Scientist: A loop tyrosine, ringed by binder side chains, marks this site on ribose 5-phosphate isomerase B.

The target sequence is: MKIAIGADHGAFDRKAEVIEHLRSAGHEVKDFGTYTPDSCDYPAIGRSVAEAVASGEYDRGIVMCTTGIGISIVANKVRGIRCALCSDVTSARLTRMHNDANMLSMGAGIIGPNLTMDIVDTFLNTEFSNEEKHVRRISQLKEMEDKA

The starting 94-residue minibinder is: SEELEEAEEELEELEELQGMELGEEEMRAMENRAFDLLIELMEAQGMDPEQIAEAKRLKARPPPKNKSLRKVIMESVLNSIENILKFQAEREAQ

A model of the two together, with the target as the first chain:
Amino acid sequence: MKIAIGADHGAFDRKAEVIEHLRSAGHEVKDFGTYTPDSCDYPAIGRSVAEAVASGEYDRGIVMCTTGIGISIVANKVRGIRCALCSDVTSARLTRMHNDANMLSMGAGIIGPNLTMDIVDTFLNTEFSNEEKHVRRISQLKEMEDKA
Amino acid sequence: SEELEEAEEELEELEELQGMELGEEEMRAMENRAFDLLIELMEAQGMDPEQIAEAKRLKARPPPKNKSLRKVIMESVLNSIENILKFQAEREAQ
Repeated sequence: MKIAIGADHGAFDRKAEVIEHLRSAGHEVKDFGTYTPDSCDYPAIGRSVAEAVASGEYDRGIVMCTTGIGISIVANKVRGIRCALCSDVTSARLTRMHNDANMLSMGAGIIGPNLTMDIVDTFLNTEFSNEEKHVRRISQLKEMEDKA
Repeated sequence: SEELEEAEEELEELEELQGMELGEEEMRAMENRAFDLLIELMEAQGMDPEQIAEAKRLKARPPPKNKSLRKVIMESVLNSIENILKFQAEREAQ
């Protein structure tokens, strides 16, 4: 897969570890950075990754900060993005199967490196189920975006 | 500006070195130059003190033993330098 990744300074090392992990598995990974002179640190990085995924240039996006929460909120402001904050493998699997999430958020201060890689692998390797109820709910989200 | 051009030249040299197979002493020298440039640019831009403190901490720690991870970390440092320089270049072009 072609993957966009970004993180704030609180997740600098975890981002490097995820990049190495993904490349060793054969993924193409673009690092959107950590340090930026913009007045809004994680908003700028989260937006850049989200816009790259929304454009169709990247298959999935991964964003990280200390908790994963702030950067996930930013990503979800971008039209067409469904960013899931995951702290366990079950959430990563179900958000792919049920929500067709195209972005993953994680907290480097919340989960350790081993769980991080398990979540990443589960998120990237799980297909959307295409069950009718989930397709319908995603369509409702798209309608909300269009109305905004 | 002359400062922007000098920083861009330094980045180019560091990117060339990053692409080479270096001995440990040469690798440490390249890494120190990269962190010094990053920190200098961050201070000149007046960036968040918390970000600057983290960059200084990263410079001061021993490098990771895992060579693959060590190279990815340097890629991230050089990418950050490039982002800051692009931001500065856009402001100067006005």

How do they fit together?

Colleague: All structures and binding effects here are computed, not measured. That tyrosine is the target's Tyr35, met by binder residues Leu38, Met42, Met47, Gln51 and Ser80. The binder's fourth helix also lies against a target helix bearing Phe12, Ala16, Ile19, Glu20 and Arg23. Each round is compared with the parent sequence, the best design so far.

Scientist: What's the effect of L69R/V72Y on binding?

Colleague: Negative, and strongly so in the prediction. The binder's Leu69 rests against target Ala16 and Glu17, and its Val72 against Ala16 and Ile19. The variant cannot be placed reliably. Larger side chains may crowd the two helices, though neither edit can be blamed separately.

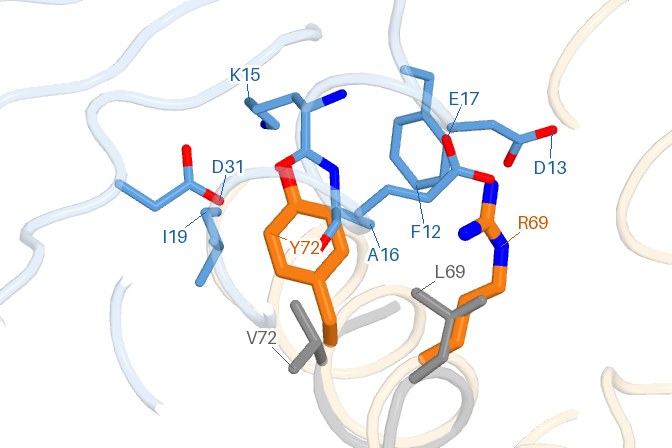
L69R/V72Y laid onto the parent's pose, with old side chains gray, new ones orange and target residues, including Ala16, Glu17 and Ile19, blue. In every panel, a dashed line is a polar contact in that particular model; the text counts only contacts that most of the models share.

Scientist: Should the F87W variant bind worse than the parent sequence?

Colleague: No, it should bind about the same. Either ring on the binder's fourth helix leans on target Pro37, so the larger one seems to add nothing. Phenylalanine stays.

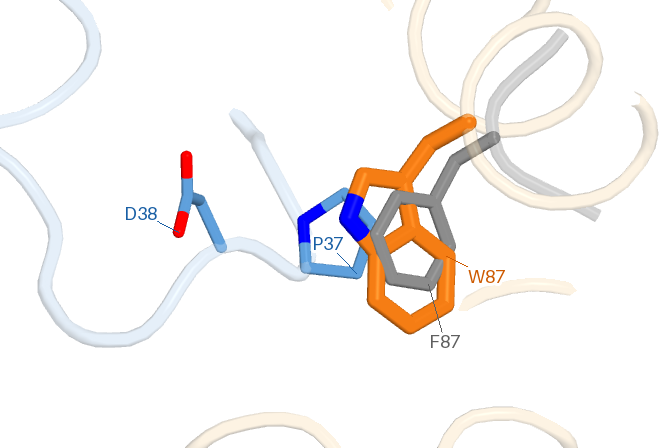
F87W beside target Pro37 and Asp38.

Scientist: After E75R, does the binder hold the target more or less avidly?

Colleague: Less avidly, the prediction says. Binder Glu75 forms a salt bridge with target Arg23, whereas arginine finds no lasting partner, plausibly because like charges repel. The binder shifts, making some new contacts but taking its Leu38, Met42 and Met47 off target Tyr35.

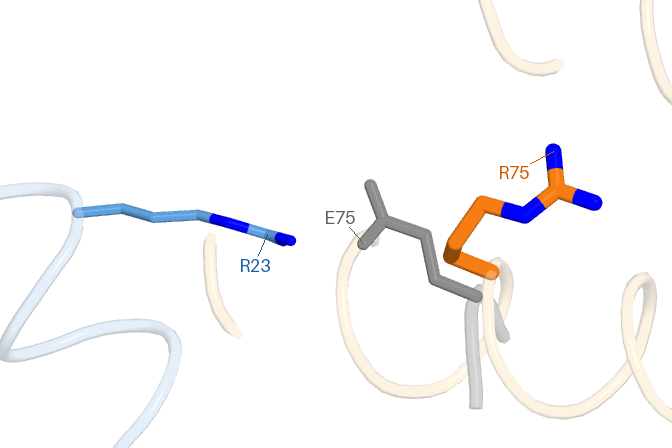
E75R with target Arg23.

Scientist: N79V: good idea or bad idea for binding?

Colleague: Good idea; predicted affinity rises sharply. Asn79, on the binder's fourth helix, only grazes target Asp31, while valine settles against target Phe32. Binder Ser76 also gains a hydrogen bond to that aspartate. A compact nonpolar group probably fits this loop better than an amide that prefers water. This becomes the parent sequence.

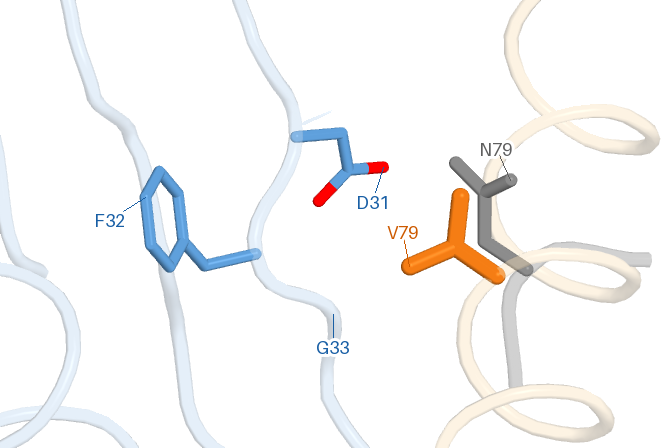
N79V alongside target Asp31, Phe32 and Gly33.

Scientist: What happens to binding when the binder carries V72D?

Colleague: It is predicted to deteriorate severely, and no dependable bound arrangement emerges. Binder Val72 covers target Ala16 and Ile19. Burying a carboxylate against those nonpolar residues would probably strip away its water with nothing in return.

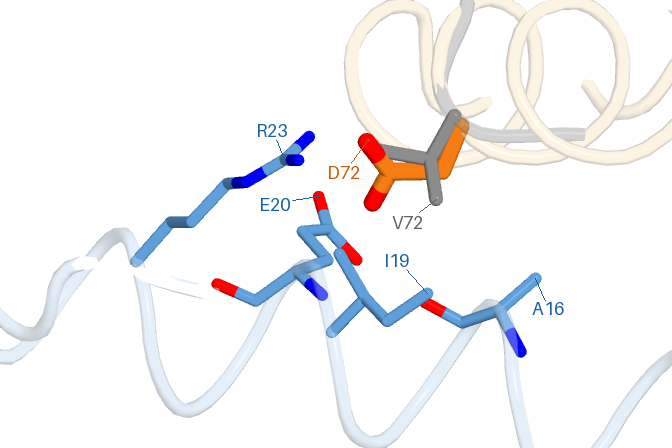
V72D overlaid on the parent's pose, near target Ala16, Ile19, Glu20 and Arg23.

Scientist: With Val79 in the binder, what's the effect of F87W?

Colleague: Neutral, as modelled. Binder Phe87 now touches target Pro37 and Asp38, and tryptophan keeps only the proline contact, apparently at little cost. The edit is not carried forward.

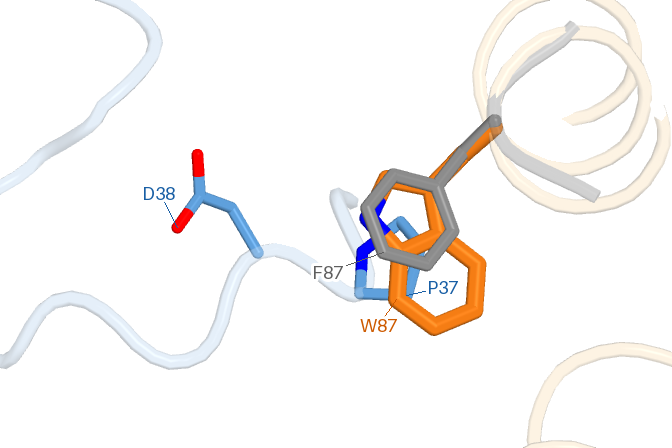
F87W next to target Pro37 and Asp38.

Scientist: Should Q45Y/V79F bind worse than the parent sequence?

Colleague: Yes, it is expected to bind worse. On the binder's second helix, Tyr45 meets target Pro37 just as glutamine does. Binder Phe79 spreads over target Asp31, Phe32 and Gly33, but binder Ser80 and Asn83 lose their hydrogen bonds to the target backbone at Thr34 and Phe32. The ring may wedge helix and loop apart, although this round doesn't separate the edits.

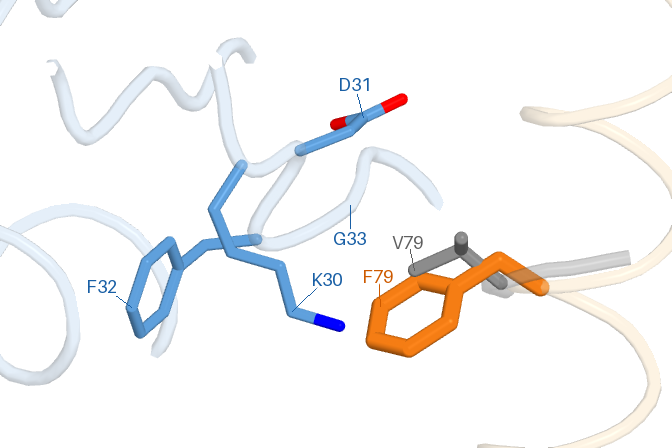
V79F with target Lys30, Asp31, Phe32 and Gly33.

Scientist: Does V72F/F87W bind more or less avidly?

Colleague: Far less avidly, by the prediction, with no trustworthy placement on the target. Since F87W alone is neutral, suspicion falls on V72F. An aromatic ring is probably too large for valine's space against target Ala16 and Ile19.

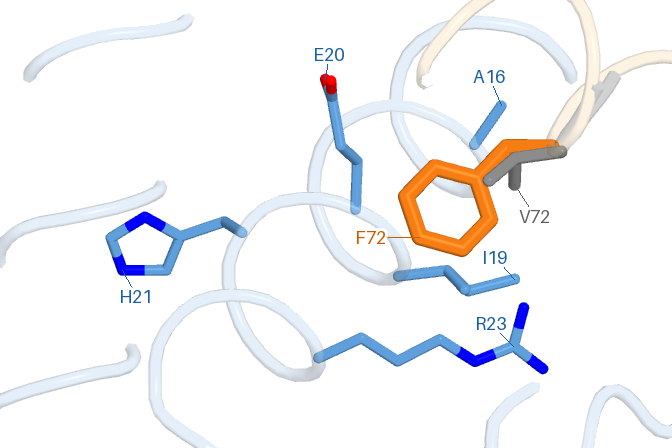
V72F superimposed on the parent's pose, near target Ala16, Ile19 and Glu20.

Scientist: Is A55V/N66S a good or bad idea for binding?

Colleague: A good one; computed affinity rises. On the binder's third helix, Ala55 hardly reaches target Tyr35, while valine packs against it. In the binder's loop, Ser66 keeps asparagine's hydrogen bond to target Glu20. Binder Glu54 gains a hydrogen bond to target His9, and the binder backbone at Leu69 gains one to Glu20, while binder Leu38 and Glu50 lose touch with target Tyr35 and His9. Fuller packing or a closer-sitting loop could be responsible. Both edits enter the parent sequence.

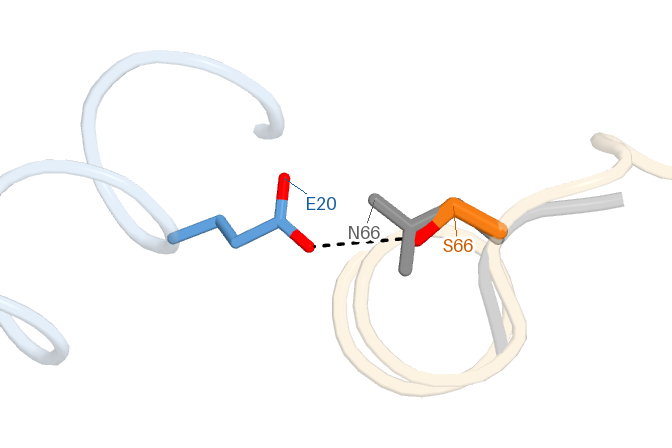
N66S beside target Glu20.

Scientist: What happens to binding with S80P?

Colleague: Modelled binding deteriorates greatly. Binder Ser80 hydrogen-bonds to the target backbone at Thr34 and Tyr35. Proline still touches the tyrosine, but it lacks a hydroxyl and may distort the fourth helix. The binder moves and, despite new contacts elsewhere, its Met42 and Met47 leave target Tyr35 and its Gln45 leaves target Pro37.

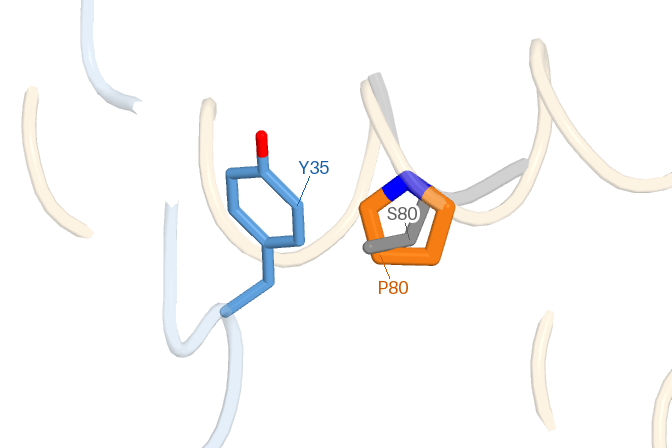
S80P near target Tyr35, with the old binder laid onto the new pose.

Scientist: What does S68I/I73G do to binding?

Colleague: Negative, by a wide predicted margin. Binder Ile68 touches target Glu20 but cannot make serine's hydrogen bond, and binder Ser66 loses its bond there too. Binder Gly73 scarcely reaches target Phe12, which isoleucine covers, and glycine may also loosen the helix. Either edit could account for the drop.

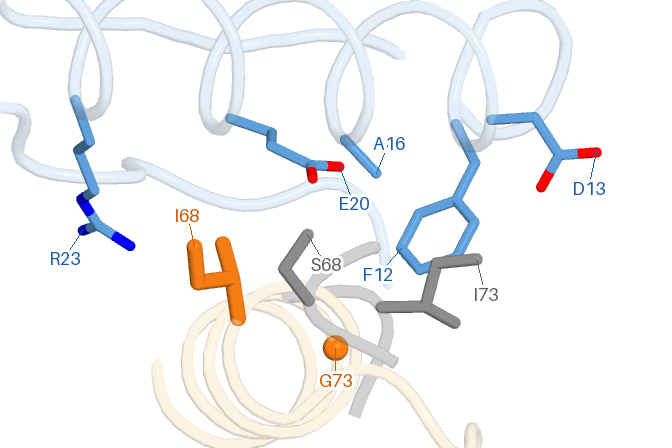
S68I/I73G with target residues including Phe12, Ala16 and Glu20.

Scientist: In choosing what to keep, should we expect S66K to bind worse than the parent sequence?

Colleague: No, predicted binding is about the same. Binder Lys66 forms a salt bridge with target Glu20 in place of a hydrogen bond, but the backbone bond from binder Leu69 disappears. Gain and loss may cancel, and serine stays.

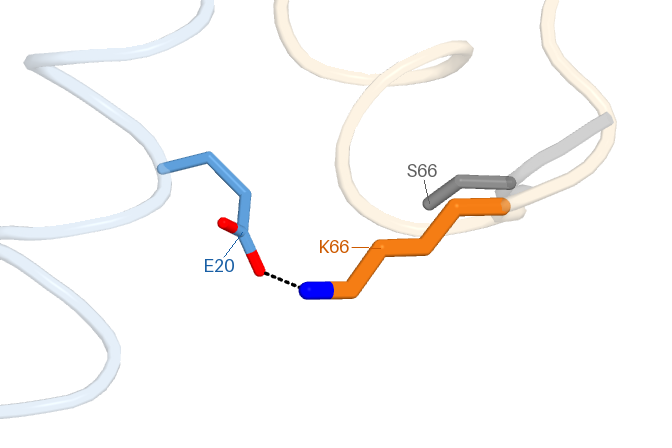
S66K next to target Glu20.

Scientist: After F87L, is the target bound more or less avidly?

Colleague: Apparently neither; computed binding looks unchanged. Leucine sits on target Pro37 as phenylalanine does, suggesting that this contact needs no aromatic ring. The parent sequence stands.

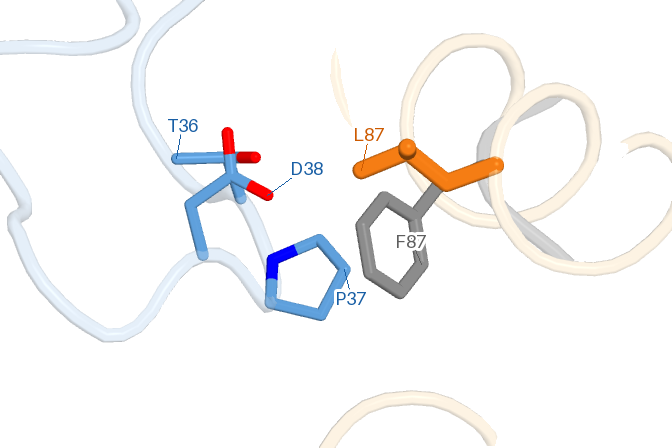
F87L alongside target Thr36, Pro37 and Asp38.

Scientist: And S68Y, good idea or bad?

Colleague: Bad idea; predicted binding drops steeply, leaving the binder's position uncertain. Ser68, on its fourth helix, both nestles against target Glu20 and hydrogen-bonds to it. Tyrosine has a hydroxyl too, but carries it on a ring that probably cannot fit so close.

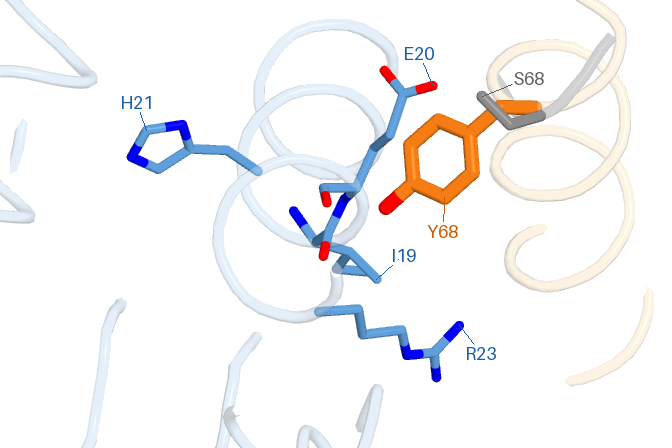
S68Y laid onto the parent's pose, near target Ile19, Glu20, His21 and Arg23.

Scientist: What happens when the binder carries L69R/I73G?

Colleague: Binding is expected to deteriorate badly, and no convincing complex forms. In the parent sequence, Leu69 lies across target Ala16, Glu17 and Glu20, and Ile73 meets target Phe12. Arginine might seem suited to those glutamates, but lost nonpolar packing may outweigh any attraction. Neither edit appears alone, so their shares are unknown.

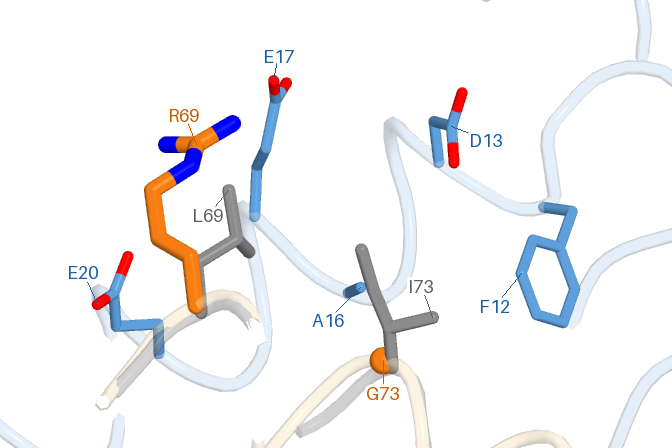
L69R/I73G overlaid on the parent's pose, near target Phe12, Ala16, Glu17 and Glu20.

Scientist: What's the effect of E54L/L58I?

Colleague: Negative, as predicted. On the binder's third helix, Leu54 still touches target His9 but gives up glutamate's hydrogen bond, while Ile58 keeps leucine's contact with target Phe12. The missing bond is a plausible cause, though isoleucine's different branching could matter too.

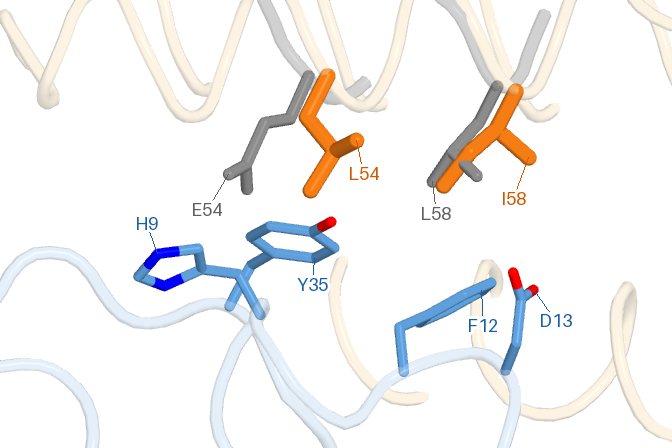
E54L/L58I with target His9, Phe12, Asp13 and Tyr35.

Scientist: Which design ranks highest overall?

Colleague: The one carrying A55V/N66S/N79V, predicted to bind far better than the start, with a confidently modelled interface.

Its sequence is: SEELEEAEEELEELEELQGMELGEEEMRAMENRAFDLLIELMEAQGMDPEQIAEVKRLKARPPPKSKSLRKVIMESVLVSIENILKFQAEREAQ

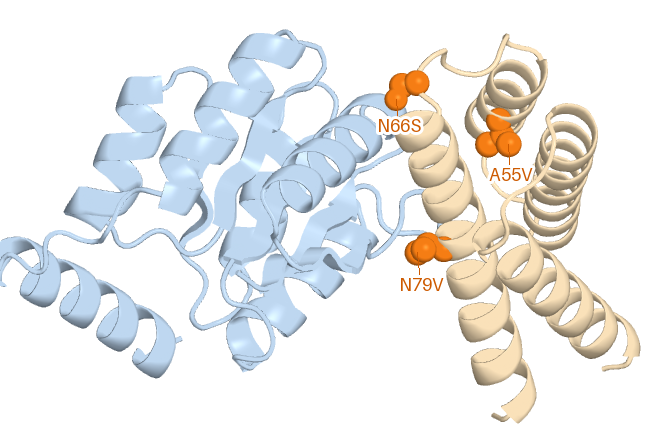
The whole final complex, with the target pale blue, the binder pale orange and side chains that differ from the start as orange spheres.

Scientist: So what does this target want from a binder?

Colleague: The predictions favor closely fitted nonpolar side chains. Against the target helix, that means binder Val72, Leu69, Ile73 and Leu58. Along the target loop, it means binder Val79 on Phe32, and binder Met42, Met47 and Val55 around Tyr35.

They also favor polar partners around that packing: small binder serines at 68 for target Glu20 and at 80 for the loop backbone, binder Glu75 for target Arg23, and probably binder Glu54 for target His9. Binder position 66 accepts serine or lysine, and 87 accepts phenylalanine, tryptophan or leucine.

In the binder, they disfavor negative charge or bulk at 72, a large ring at 68, positive charge at 75 and proline at 80. Arginine at 69, glycine at 73 and phenylalanine at 79 also look worth avoiding, though that evidence comes only from paired edits.